Researcher: The target is a DUF86 domain-containing protein from Planctomycetota.

Target sequence: MPRSEAQRLQDMRDACERIAGFLAGMDVDAFRADQRTIRAVLYDLVVLGEAAKGISPETRARFPHVPWKAVAGMKDVATHQYHGIMLELVWETVTVRVPELLRALT

Starting binder: NEKGEEPTPEELYDLLLKFRKEFIEAYKKGGDRKEIVDKVARKLLKELREKFADPESAEWIFEMYVSLMKKLPKSRVEELIKEQ

In silico complex, binder last:
């Protein structure tokens, strides 16, 4: 069975929380040096983006502070192999935007 | 199924690479980094909006990238210039 929208919303919240857990106690220099954490974060950005794409306009209207099309773009941040500057982009996304998203989803 | 509604992930990546190439070319000629970033970004955002009916996701990511290019330490900018 396809996942329900309630399950997709929960997938989004869970991915946000996992990302926060992966980053606990890190600064950007520690993050840059930790390839396992980078890969785990990139995976959950894909989970976020894919789940967001599956949310109907009616359900999106219930969460008007979530930037739905921008969140769907988080998968694009994750889908390319990145050097340097793209890693800073990932870091900004996961330390600033993902916490904002989690708050908007709860 | 069309080129025109949303950029694909590949099209977004190509846009970021094009920005980087044009930024590096202009930056090597000298000038204020923030002014160069804004000029290149304005051009590429116009192209993106002309090419796609629904560019919002790509615009959000691109604008975040542009903001980072203004904020990077000079040493990181110099590293980007050295990359192949």

Modeller: All structures and outcomes here are computed, not measured, and each mutation's effect comes from comparing predicted interfaces.

Researcher: Could L16E, in the binder's first helix, cost it some grip on the target?

Modeller: No, the predicted grip stays about the same. Leu16 has no steady contact, while glutamate reaches the target's Met86. Elsewhere, a new salt bridge may offset lost hydrogen bonds to the target's backbone. The starting design remains the incumbent.

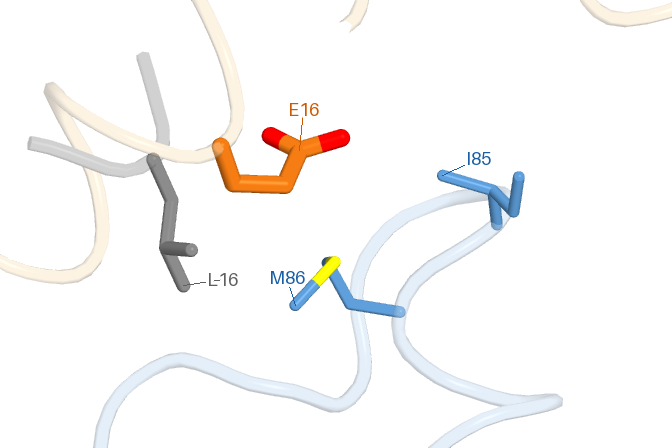
L16E beside the target's Ile85 and Met86, with the old side chain gray, the new one orange and target residues blue. In every panel, a dashed line is a polar contact in that particular model; some don't hold up in repeat predictions, and the text doesn't count them.

Researcher: Where does a variant with E10K in the first helix and L68Y in the third stand?

Modeller: Ahead in predicted binding, so it becomes the incumbent. Glu10 only grazes the target's His80, and lysine finds no steady partner. Leu68 touches the target's Glu88 and Leu89, whereas the larger tyrosine spans Glu88, Trp91 and Glu92. The pose shifts, bringing the binder's Tyr13 and Leu16 onto the target's Ile85. This variant alone cannot divide the credit.

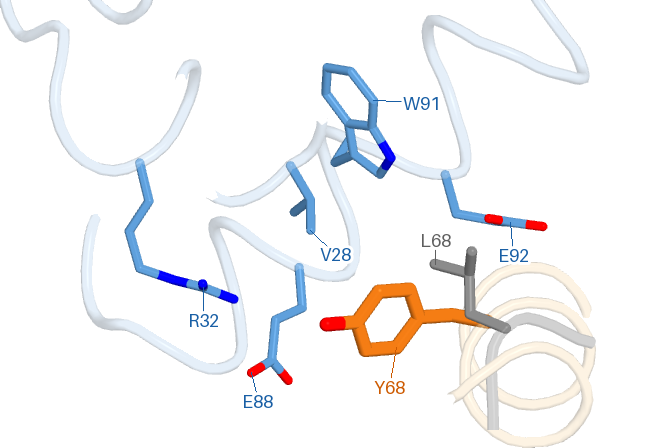
L68Y near the target's Glu88, Trp91 and Glu92, with the old binder laid onto the new pose.

Researcher: What does Y68G do to complex formation?

Modeller: It is predicted to be strongly disfavoured, with no reliable placement of the binder. Glycine removes the ring lying against the target's Glu88, Trp91 and Glu92, and may also destabilise the third helix.

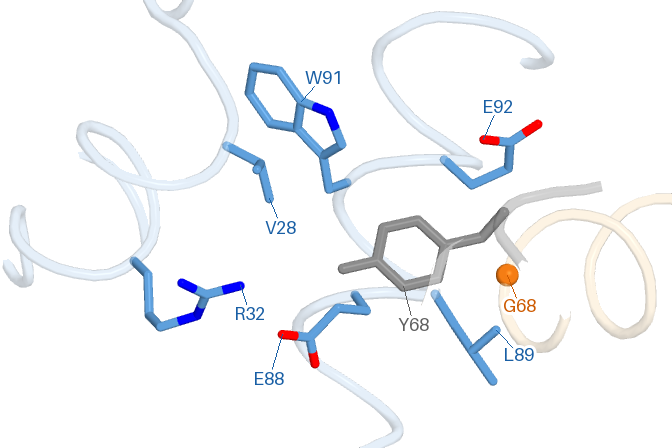
Y68G with the target's Glu88, Leu89, Trp91 and Glu92.

Researcher: Does Y68L leave binding unchanged?

Modeller: No, predicted binding drops sharply, and the docking becomes uncertain. Leucine suits a helix but lacks tyrosine's reach and hydroxyl. This variant is the starting design plus E10K, so the earlier gain appears to need Tyr68.

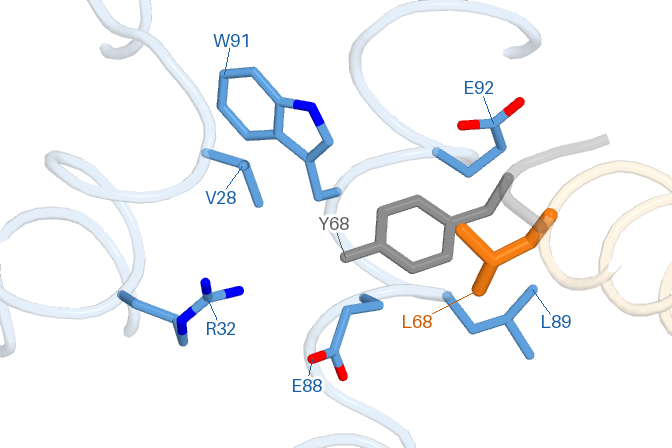
Y68L with the target's Glu88, Leu89, Trp91 and Glu92.

Researcher: Is W60I with M64N, both in the third helix, affinity-enhancing, reducing or neutral?

Modeller: Affinity-reducing, in the prediction. Trp60 covers the target's Pro67, Ala70, Met74 and Arg97, while isoleucine keeps only Ala70. Asn64 hydrogen-bonds to the target's Arg97 but gives up methionine's contacts with Glu92 and Thr93. The smaller pair probably buries too little surface.

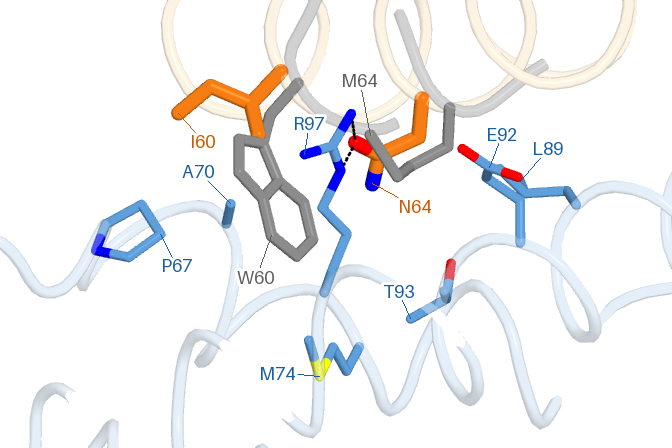
W60I and M64N near the target's Ala70, Met74, Thr93 and Arg97.

Researcher: Could I61E with K71L, also in the third helix, loosen the grip?

Modeller: Yes, the predicted grip loosens greatly, and no convincing complex forms. Glutamate puts a charge where Ile61 meets the target's hydrophobic Val77 and Leu89, while leucine cannot keep Lys71's salt bridge to the target's Glu92. Either could be responsible.

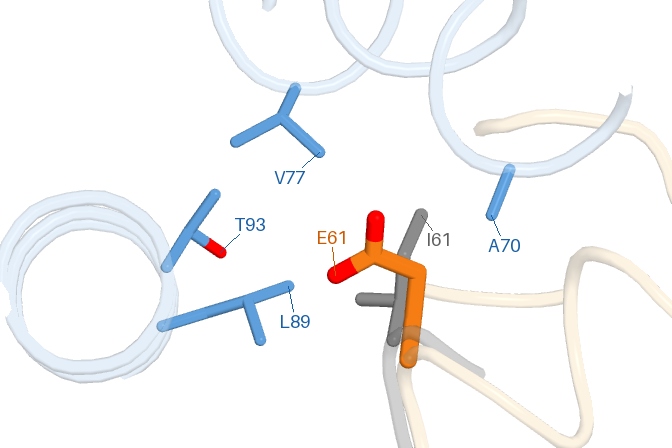
I61E near the target's Val77 and Leu89.

Researcher: How does L16M compare with the incumbent?

Modeller: It falls behind in predicted binding. Leu16 now rests on the target's Ile85, whereas methionine meets Met86 and Leu89 instead, and the binder's Ser67 loses touch with the target's Glu92. Leucine's branched shape may fit this patch better.

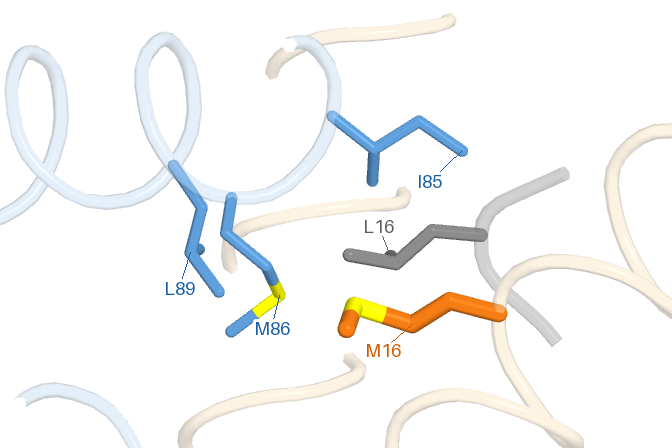
L16M with the target's Ile85, Met86 and Leu89.

Researcher: What should I expect of K71H for complex formation?

Modeller: It is predicted to be strongly favoured, and this variant becomes the incumbent. Histidine replaces lysine's salt bridge to the target's Glu92 with a hydrogen bond. The pose shifts: the binder's Pro9 meets the target's Gln81, Leu12 meets Met86, and Tyr13 hydrogen-bonds to the backbone of Gln81. Although salt bridges to the target's Lys69 disappear, the shorter side chain may let the first helix settle more snugly.

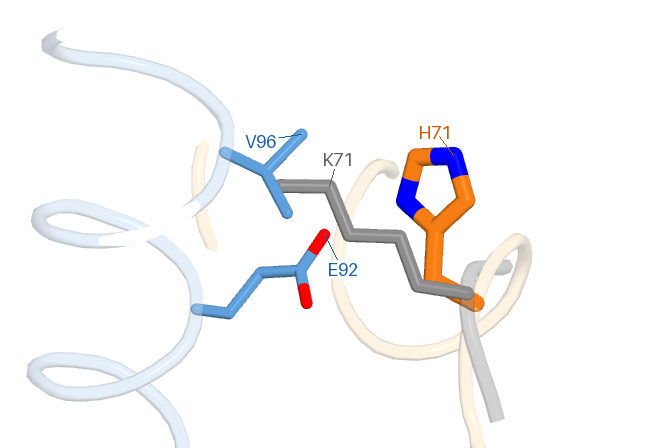
K71H near the target's Glu92 and Val96, with the old binder laid onto the new pose.

Researcher: Is binding the same with P9Q, early in the first helix?

Modeller: No, predicted binding goes up, making this the incumbent. Proline touches the target's Gln81. Glutamine keeps that contact and also lies against His80 and hydrogen-bonds to it. Its longer, polar side chain seems well suited to this target loop.

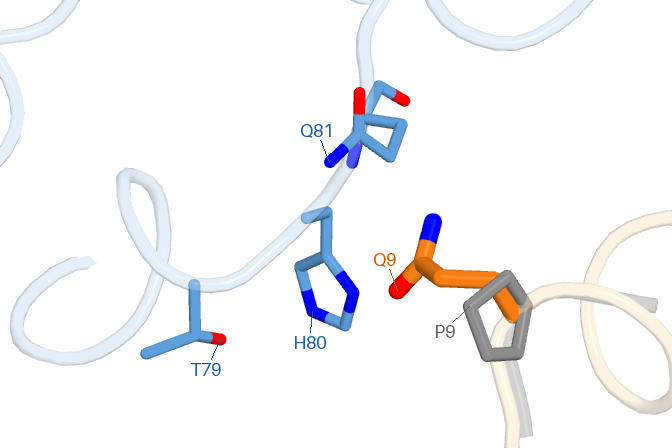
P9Q with the target's Thr79, His80 and Gln81.

Researcher: How would you categorise Y68E for affinity?

Modeller: Strongly affinity-reducing, by prediction, with no dependable pose. Tyr68 now lies against the target's Ile85, Glu88 and Leu89 and hydrogen-bonds to Glu88. Glutamate removes the ring and brings a negative charge near the target's Glu88 and Glu92, which probably repel it.

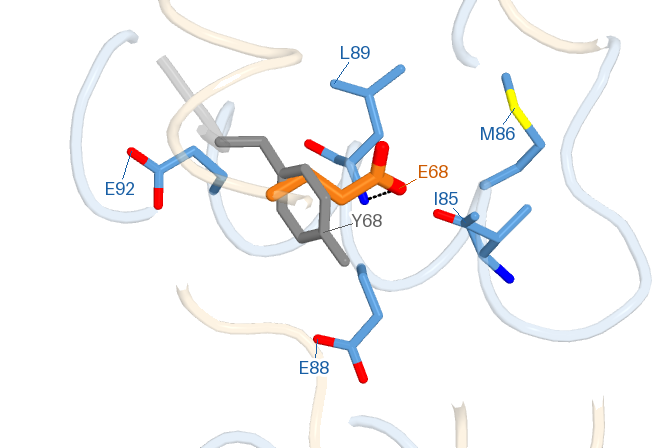
Y68E among the target's Ile85, Glu88, Leu89 and Glu92.

Researcher: Might H71R cost the binder some grip?

Modeller: Yes, the modelled grip loosens greatly. Arginine swaps histidine's hydrogen bond for a salt bridge to the target's Glu92 and reaches Val96. However, the binder's Tyr13 loses its hydrogen bonds to the target's backbone, and Leu16 leaves the target's Met86. Like lysine, a long cation here seems to seat the first helix less well.

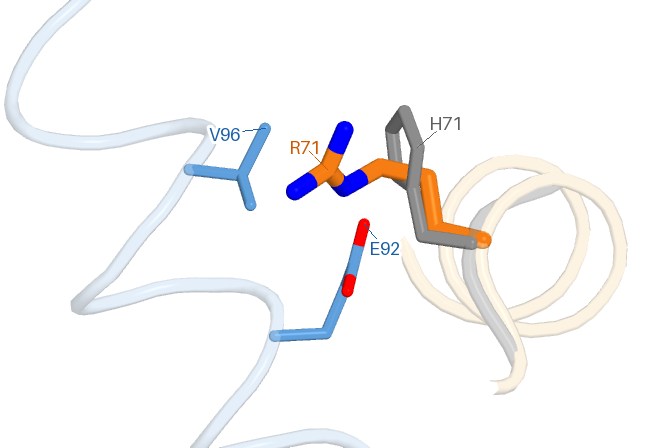
H71R with the target's Glu92 and Val96.

Researcher: Where does R20Y in the first helix, with S57T in the third, stand?

Modeller: Far behind in predicted binding. Tyr20 keeps arginine's contact with the target's Ile85 but loses its salt bridge to Glu88. Thr57 preserves serine's hydrogen bond to the target's Asp76, yet the binder's Tyr13 again loses its bonds to the target's backbone. The missing charge or threonine's extra bulk could be the cause.

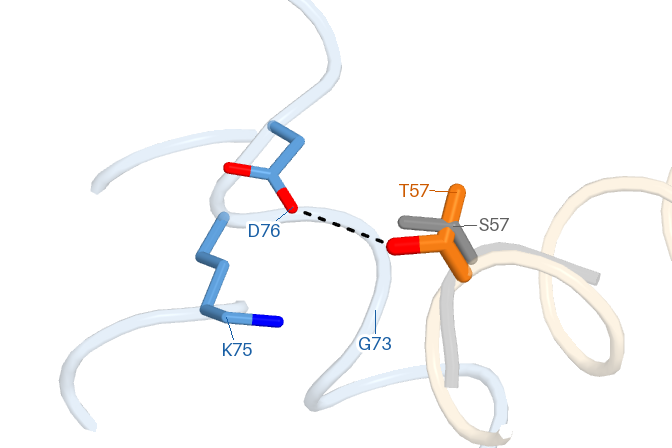
S57T with the target's Gly73, Lys75 and Asp76.

Researcher: What is the forecast for complex formation with E56Y and W60L, in the third helix?

Modeller: It is predicted to be disfavoured. Tyr56 trades glutamate's salt bridge to the target's Lys75 for contacts with Lys69, Ala72 and Gly73, and the binder's Asp54 also loses Lys75. Leu60 keeps the target's Gly73, Met74 and Val77 but misses Ala70 and His80, which tryptophan reaches. Lost charge pairing and reduced coverage may both contribute.

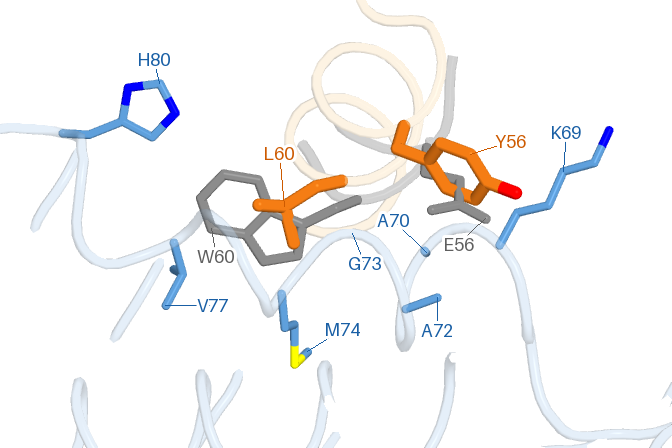
E56Y and W60L near the target's Lys69, Ala70, Gly73, Met74 and Val77.

Researcher: Does L16D leave binding as it is?

Modeller: No, predicted binding falls steeply, with no trustworthy pose. Leu16 now nestles against the target's Ile85 and Met86, where a short, charged aspartate is probably costly to bury. Glutamate is tolerated in the starting design, but there the leucine has no steady contact to lose.

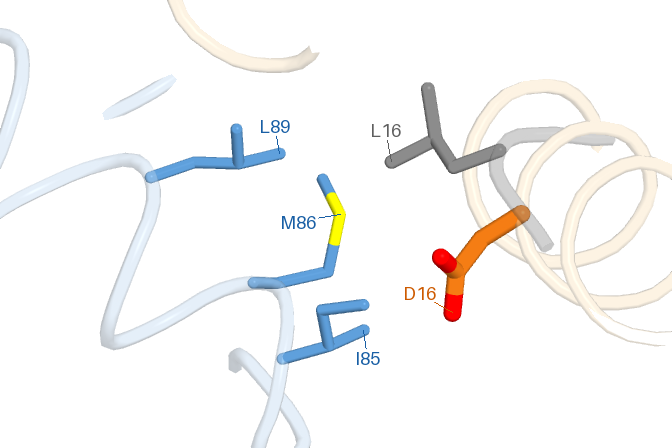
L16D with the target's Ile85, Met86 and Leu89.

Researcher: Does H71Y enhance affinity, reduce it or neither?

Modeller: It reduces predicted affinity. Tyrosine touches the target's Val96 but abandons Glu92, and the binder's Ser67 loses its hydrogen bond to Glu92 too. New contacts elsewhere do not compensate. A ring alone seems insufficient; histidine's compact shape and hydrogen bonding probably both matter.

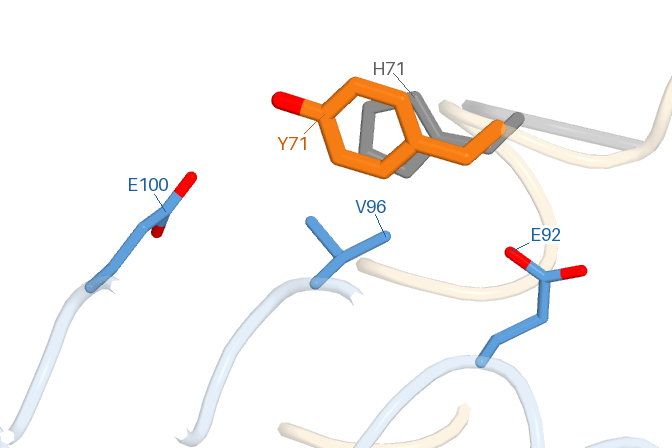
H71Y with the target's Glu92, Val96 and Glu100.

Researcher: Could L12H with L16A, both in the first helix, weaken the grip?

Modeller: Yes, the predicted grip weakens greatly, leaving the binder's position uncertain. Both leucines touch the target's Met86, and Leu16 also covers Ile85. Histidine is more polar and alanine much smaller, so the pair probably strips this hydrophobic patch of its cover, though their effects cannot be separated.

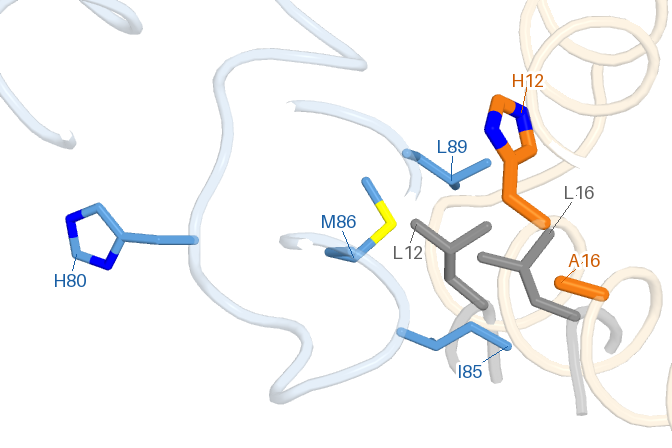
L12H and L16A near the target's His80, Ile85 and Met86.

Researcher: Where does S57L stand against the incumbent?

Modeller: Far behind in predicted binding. Leucine touches the target's His80 but cannot make serine's hydrogen bond to Asp76. The binder's Gln9 and Tyr13 lose hydrogen bonds to the target's His80 and Gln81 respectively, and Leu16 leaves Met86. The extra bulk may push the first helix out of place.

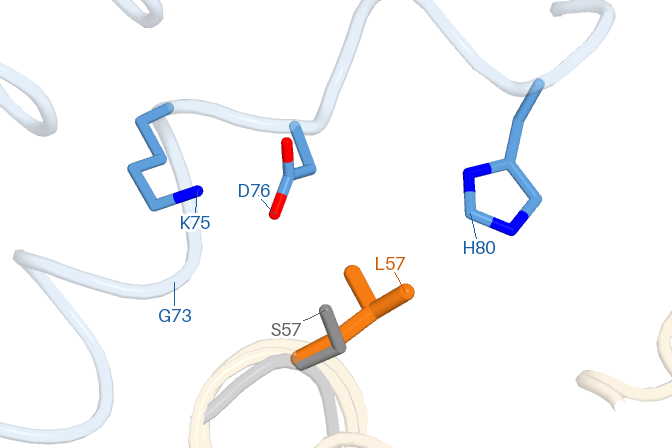
S57L with the target's Gly73, Asp76 and His80.

Researcher: Which design is best overall?

Modeller: The incumbent carrying P9Q, E10K, L68Y and K71H. Its predicted binding is far better than the starting design's, and its modelled interface is confident.

Final binder: NEKGEEPTQKELYDLLLKFRKEFIEAYKKGGDRKEIVDKVARKLLKELREKFADPESAEWIFEMYVSYMKHLPKSRVEELIKEQ

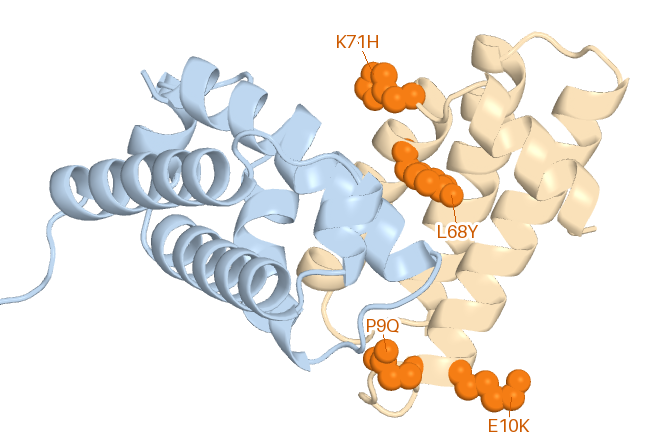
The final complex, with the target pale blue, the binder pale orange and side chains that differ from the start as orange spheres.

Researcher: What does this target want from a binder?

Modeller: The predictions favour hydrophobic cover for the target's Ile85, Met86 and Leu89, supplied by binder residues including Leu12, Tyr13, Leu16, Met64, Tyr65 and Tyr68. Around that patch, they favour well-placed hydrogen bonds from binder to target: Gln9 to His80, Tyr13 to the backbone of Gln81 and His83, Ser57 to Asp76, Tyr68 to Glu88 and His71 to Glu92.

The binder's broad Trp60 over the target's Met74 and Val77 also looks worth keeping, as do the salt bridges from Arg20 to the target's Glu88 and from Glu56 to its Lys75, though these binder positions change only in paired mutations.

In the final pose, the predictions argue against acidic residues at binder positions 16 and 68, a bulky hydrophobe at 57, and long side chains at 71, even ones that form a salt bridge. Above all, they disfavour a local contact gained at the cost of the first helix's hold on the target.